Mutating a minibinder against a streptococcal NOL1/NOP2/sun family protein

The binder covers a largely hydrophobic surface, edged with lysines and polar groups, on a NOL1/NOP2/sun family protein from Streptococcus. All structures and binding changes here are computational predictions, not observations.

Target sequence: MWQEFAQNHLKVNLPGILQTFGDQLYLLPELLPDLGKLKIARNGLHLGTFKKKRFEPSFALGLALKPSQVEQSVEIGQEAFVKYAAGETVQLAESLPNGWYQVLVKGNGLGFAKVTGNVLKNYFPKGLRFK

Starting binder, 85 residues: SEERRKELEKEIEELMEELKKILKNDPEGLKGLERIRKVFERAKKNKDRRVLRDIMMIILNAFDDGDAFFYGMQLAERIAELYDQ

The two are predicted to dock like this:
């Protein structure tokens, strides 16, 4: 599941050691010049969650990757960011192929989200949502 | 727990020091980081989670570099968890 996700959605190889804790996948980087010098959780960079039949990419992965490293990304505006951070879906100006997209705000990675038609579903972390 | 709270405070300081390194040649970014520190310290006494919106808006507007944005959002996550303790 991870290899298929990476093959279809990433333009780069992520070198390091893959570790699982339950259904959560992490990357322990040994040589990570492309990801910068990340000092992250004790388990490394969180890559995502193994769901029943699919891999769900993490917020942290979408933050860490540059748009040039991802096959599909979608820019949202600052006004849409406020709605997205509040837990709302975002309506896109145009329909896109269904699938996972890195979300961008002012060119910076803001996690991953599913797009269906012209709707960006909300994957912003519940603990960070605006109240 | 008190142990988790101390771990979070240590992680928050480490993230702020990393951000200072990333932003060393970015005066607007450094001003943003100082504002985040002030807002965090003032809200710490009453654990006002409304400060998280202010912190993330500073990150969005002042941290143009992708590494700064990444560490900024991780900082916001640690502050959010600390206020839930």
């Amino acid at each position: 599941m991870w290899q298929e996700f990476a093959q279809n959605h990433l333009k780069v190889n992520l070198p390091g050691i893959l570790q699982t804790f339950g259904d959560q996948l992490y990357l322990l980087p040994e040589l990570l010049p492309d990801l910068g010098k990340l000092k992250i959780a004790r388990n490394g960079l969180h890559l995502g969650t193994f769901k029943k039949k699919r891999f769900e990419p993490s917020f942290a992965l979408g933050l860490a990757l540059k748009p040039s490293q991802v096959e599909q990304s979608v820019e949202i505006g600052q006004e849409a960011f406020v709605k997205y951070a509040a837990g709302e879906t975002v309506q896109l100006a145009e329909s896109l192929p269904n699938g996972w997209y890195q979300v961008l705000v002012k060119g910076n990675g803001l996690g991953f989200a599913k797009v269906t038609g012209n709707v960006l579903k909300n994957y912003f972390p519940k603990g960070l949502r605006f109240k | 727990s008190e142990e988790r709270r101390k771990e979070l405070e240590k992680e928050i300081e480490e993230l702020m020091e990393e951000l200072k390194k990333i932003l060393k040649n970015d005066p607007e970014g450094l001003k943003g980081l100082e504002r985040i520190r002030k807002v965090f310290e003032r809200a710490k006494k009453n654990k006002d989670r409304r400060v998280l919106r202010d912190i993330m808006m500073i990150i969005l507007n002042a941290f143009d570099d992708g590494d700064a944005f990444f560490y900024g959002m991780q900082l916001a996550e640690r502050i959010a968890e600390l206020y839930d303790q």

The binder's third helix lays M56, M57 and L60 across target F81, V105, F124 and F130. Its fourth helix gathers F69, F70 and M73 around target L63. Each round mutates the best binder so far, called the reference, and mutations carry forward only when they improve on it.

In round 1, the predicted verdict on L52->I with L60->H is no real change. In helix 3, I52 gains contact with target L128, while H60 keeps leucine's target neighbours, Q78, F81, V105 and K106. Position 60 apparently tolerates a polar ring.

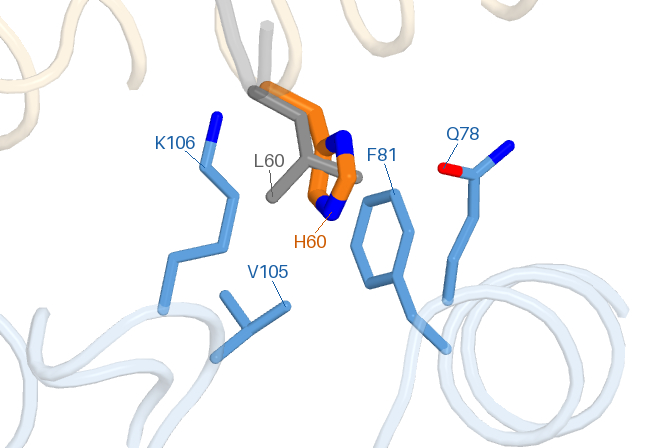
L60->H beside target Q78, F81, V105 and K106, with the old side chain gray, the new one orange and target residues blue. Throughout, dashed lines are the polar contacts of just the one model drawn; the text follows the consensus of the predictions, so the two can differ.

Swap in L60->F and D64->Y for round 2, and predicted binding stays about the same. F60 meets the same target residues as leucine. Loop residue Y64 leans on target K106 and makes a backbone hydrogen bond to N108, both previously only grazed, for no net benefit.

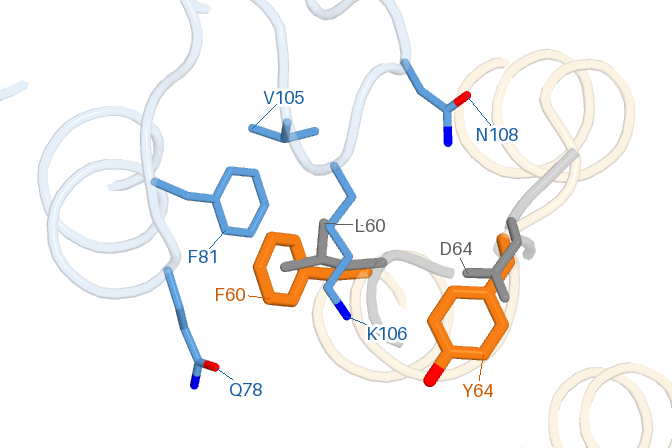
L60->F and D64->Y near target Q78, F81, K106 and N108.

Round 3 brings F69->K and A80->G, which the model places far below the reference. In helix 4, K69 hydrogen-bonds to target N108 but gives up the ring's contacts with L63 and L110, and the binder shifts. Position 80 hardly reaches the target, though glycine may loosen its helix. Either mutation could be responsible.

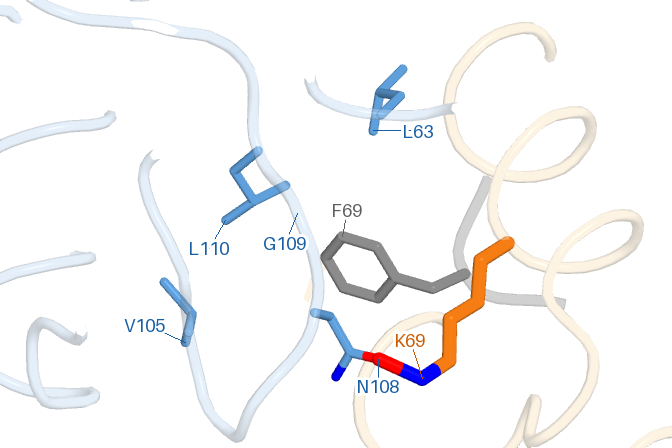
F69->K among target L63, N108 and L110.

For L60->V with M73->F, round 4's verdict is improved predicted binding. F73 keeps methionine's contacts with target L63 and F124 and adds F59, F81 and L110, suggesting that the ring fills a hydrophobic hollow more completely. The smaller V60 retains target Q78 and F81, and binder N61 gains a hydrogen bond to that glutamine. Neither mutation is tested alone, and both enter the new reference.

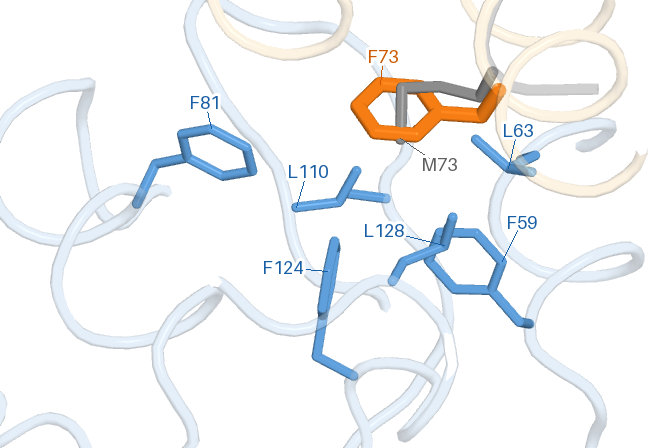
M73->F among target F59, L63, F81, L110 and F124.

With M56->V and D67->N in round 5, the binder is expected to match the reference. V56 trades target F124 and L128 for F81 while keeping F130, perhaps an even exchange of hydrophobic contact. N67, in helix 4, only brushes the target.

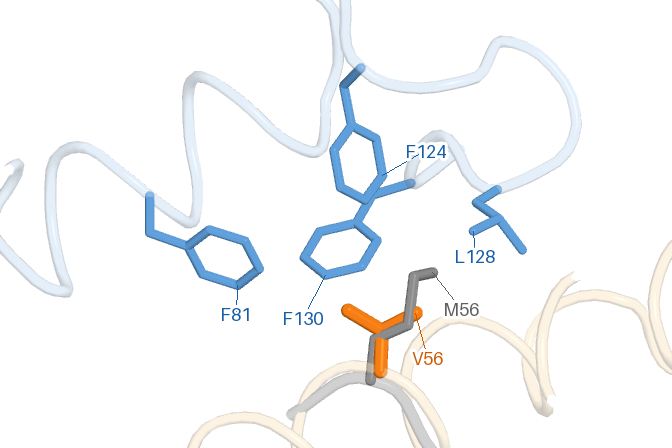
M56->V beside target F81, F124, L128 and F130.

Modelling puts round 6, L15->Y with F70->Y, level with the reference. Position 15, in helix 1, makes no lasting target contact either way. Y70 loses target L45 but stays against L63 and A64, so the added hydroxyl seems acceptable.

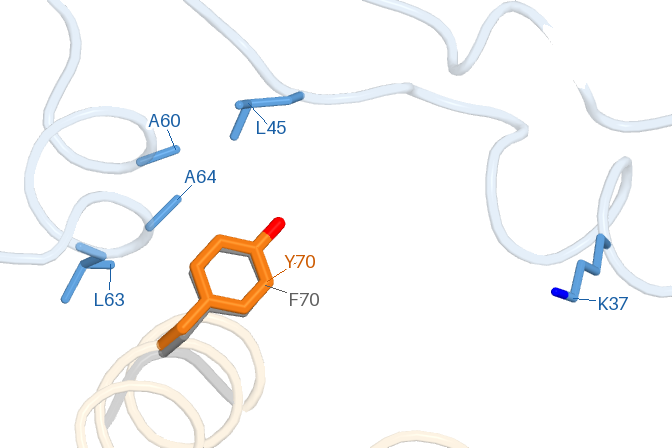
F70->Y near target L45, L63 and A64.

In round 7, E14->K with D67->T leaves predicted binding steady. Neither position holds onto the target before or after. Elsewhere, binder F69 regains target L63 and L110 while binder D64 loses a salt bridge to target K106, changes that may offset each other.

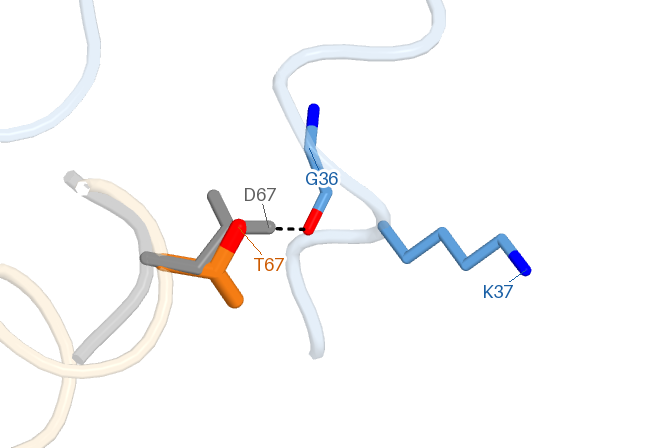
D67->T near target G36 and K37.

Put in D64->N and F69->N for round 8, and the binder is predicted to bind much like the reference. N64 exchanges the salt bridge to target K106 for a backbone hydrogen bond to N108. N69 stays against target N108 and hydrogen-bonds to the backbone of G109. In this reference the ring rests only on target N108, which may make it easier to replace.

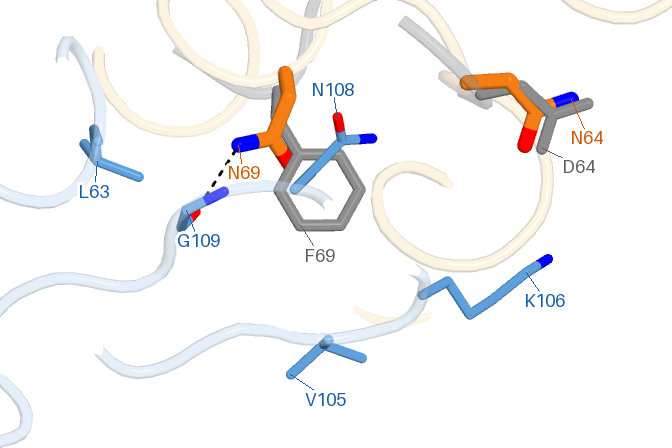
F69->N and D64->N beside target K106, N108 and G109.

The model ranks round 9, F69->L with F73->W, far below the reference. L69 still meets target N108, and W73 keeps all of phenylalanine's neighbours and adds target L128. These contacts do not explain the drop. Tryptophan may be too bulky, since binder M56 and V60 lose contacts nearby, but the leucine could also contribute.

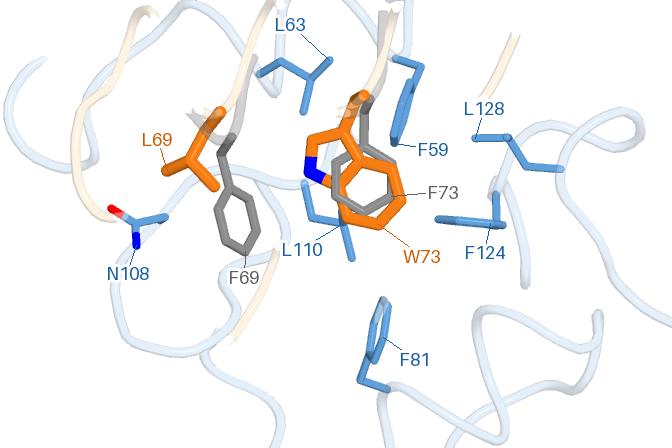
F73->W and F69->L among target F59, L63, N108, F124 and L128.

Round 10's verdict on F69->L with F70->S is much weaker predicted binding. L69 again keeps target N108, while little S70 gives up the ring's seat on target L45, L63 and A64. Lost hydrophobic burial is a plausible cause, although F69->L is common to this drop and the previous one.

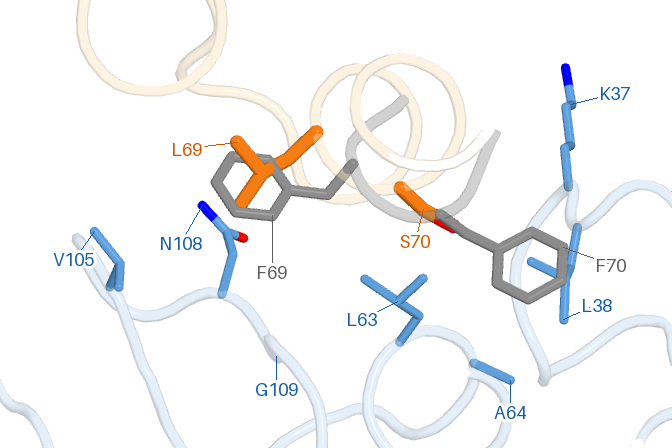
F70->S and F69->L near target L38, L63, A64 and N108.

Introduce R53->W and E77->V in round 11, and the binder comes out weaker in the model. W53, in helix 3, adds target V82 and A85 to its contact with F130, and V77 stays on target L128. Binder M56 loses target F130, however, so the large ring may gain surface at a neighbour's expense.

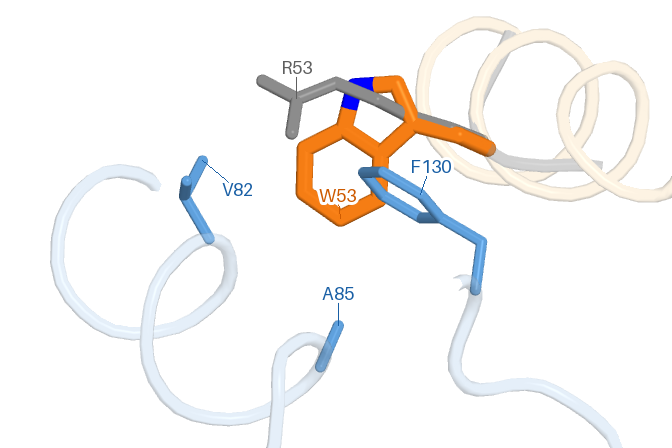
R53->W beside target V82, A85 and F130.

Round 12 pairs R53->E with M56->I, and the prediction places them above the reference. E53 keeps target F130 and adds a hydrogen bond to the backbone of K131; a negative charge may also suit that lysine's surroundings better than arginine does. I56 trades target F124 for F81 and, unlike the earlier valine, holds L128 as well as F130. The pair shares the credit and joins the reference.

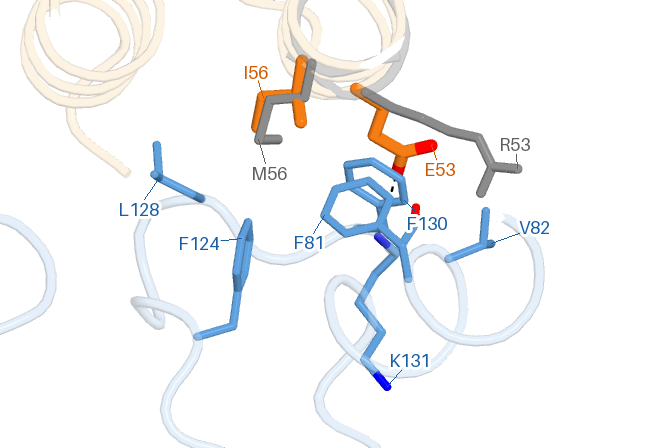
M56->I and R53->E near target F81, L128, F130 and K131.

For I56->F with V60->E in round 13, predicted binding worsens sharply. F56 reaches more of the target, and E60 gains a hydrogen bond to target Q78 and a salt bridge to K106. Yet binder E53 and N61 each lose a hydrogen bond. Crowding by the ring, or the cost of burying a charge against target F81 and V105, may outweigh the gains.

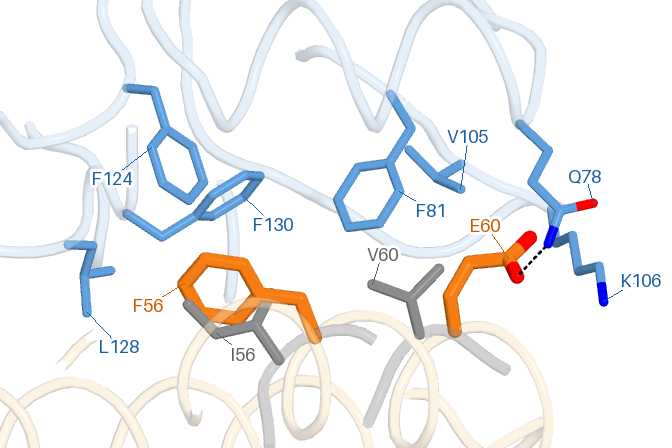
I56->F and V60->E among target Q78, F81, K106 and F130.

Swap in N61->Q and R78->W for round 14, and weaker binding is expected. Q61 keeps its backbone hydrogen bond to target K106 but loses the bond to Q78, perhaps because the longer side chain misplaces its amide. Binder R78 only skims target I40 and A41, and tryptophan finds no stable contact there.

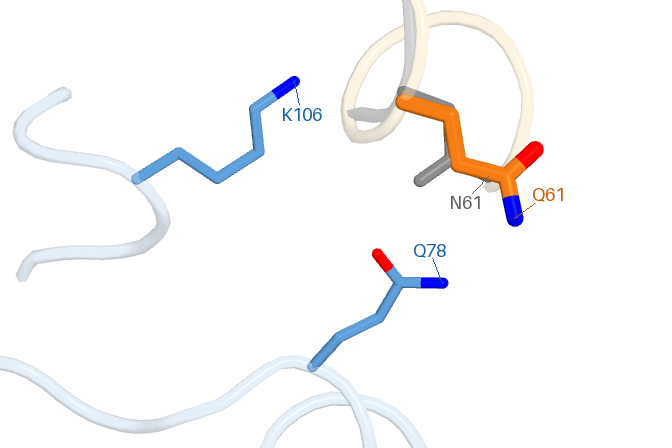
N61->Q beside target Q78 and K106.

Modelling sets round 15, E53->I with Y71->W, below the reference. I53 still touches target F130, but its side chain cannot hydrogen-bond to K131. W71 keeps target I40 but loses tyrosine's bonds to the backbone of G36 and K37. Both mutations remove polar links, and either loss could matter.

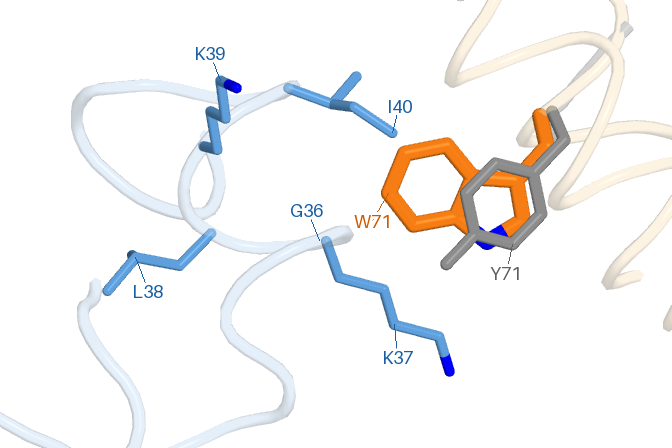
Y71->W near target G36, K37 and I40.

In round 16, the verdict on L52->F with F70->P is a large predicted loss. F52 leaves target L128 and only grazes F130. P70 gives up target L45 and A64, and proline, lacking a backbone amide hydrogen, may also disturb helix 4.

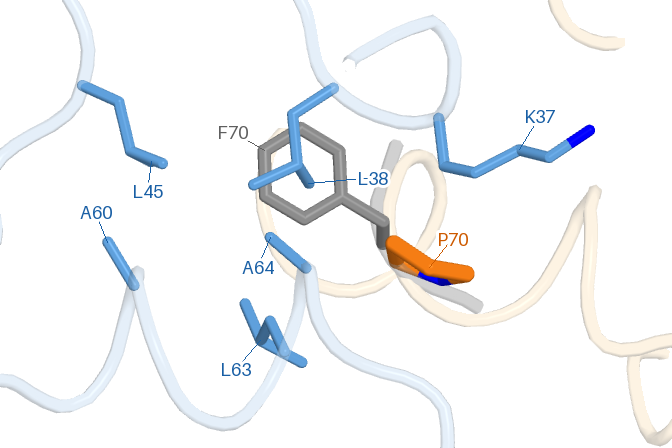
F70->P among target K37, L38, L45, L63 and A64.

With I36->V and F70->Y in round 17, predicted binding ends up about equal to the reference. Position 36, in helix 2, stays off the target. Y70 loses target K37 and L45 but holds L63 and A64, again suggesting that either ring serves.

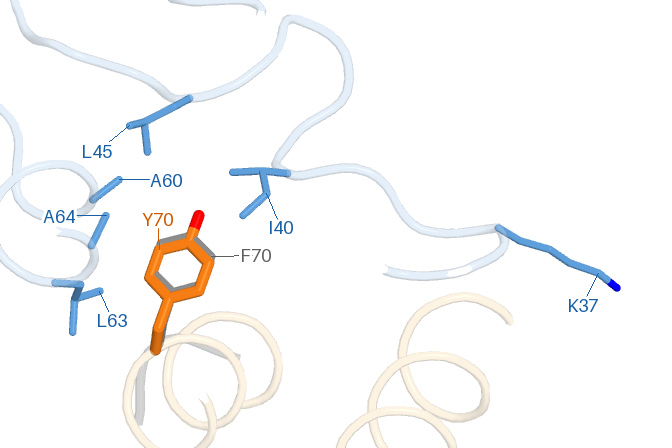
F70->Y beside target K37, L45, L63 and A64.

The best design is the reference from round 12, carrying R53->E, M56->I, L60->V and M73->F. It is predicted to bind far better than the start, and its interface is modelled with confidence.

Final binder: SEERRKELEKEIEELMEELKKILKNDPEGLKGLERIRKVFERAKKNKDRRVLEDIIMIIVNAFDDGDAFFYGFQLAERIAELYDQ

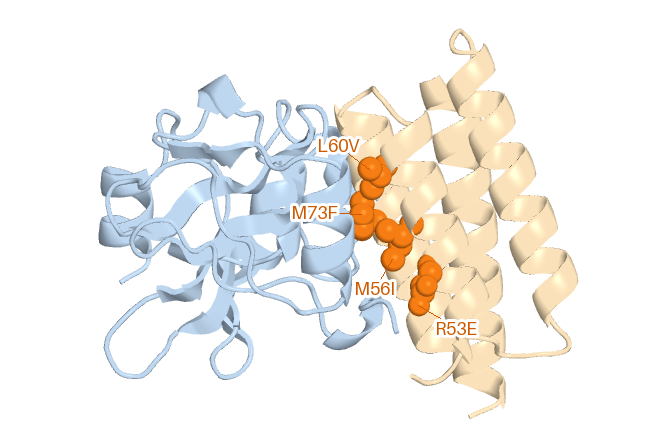
The final complex, with the target pale blue, the binder pale orange and side chains that differ from the start as orange spheres.

The predictions favor a closely fitted hydrophobic centre on binder helices 3 and 4. Phenylalanine suits position 73, among target F59, L63, L110 and F124, and phenylalanine or tyrosine suits position 70, over target L63 and A64. Isoleucine at 56 and valine at 60 cover target F81, though 60 accepts several uncharged side chains. Binder F69 also lies in this centre, but asparagine can stand in for it in one setting.

Around the edge, the model favors hydrogen bonds: binder E53 to the backbone of target K131, binder N61 to target Q78, and binder Y71 to the backbone of target G36 and K37. It disfavors designs with serine or proline at 70, lysine or leucine at 69, tryptophan at 53, 71 or 73, or phenylalanine at 56 alongside glutamate at 60. Because the mutations come in pairs, these preferences are inferences, but together they suggest that fit matters more than simply touching more of the target.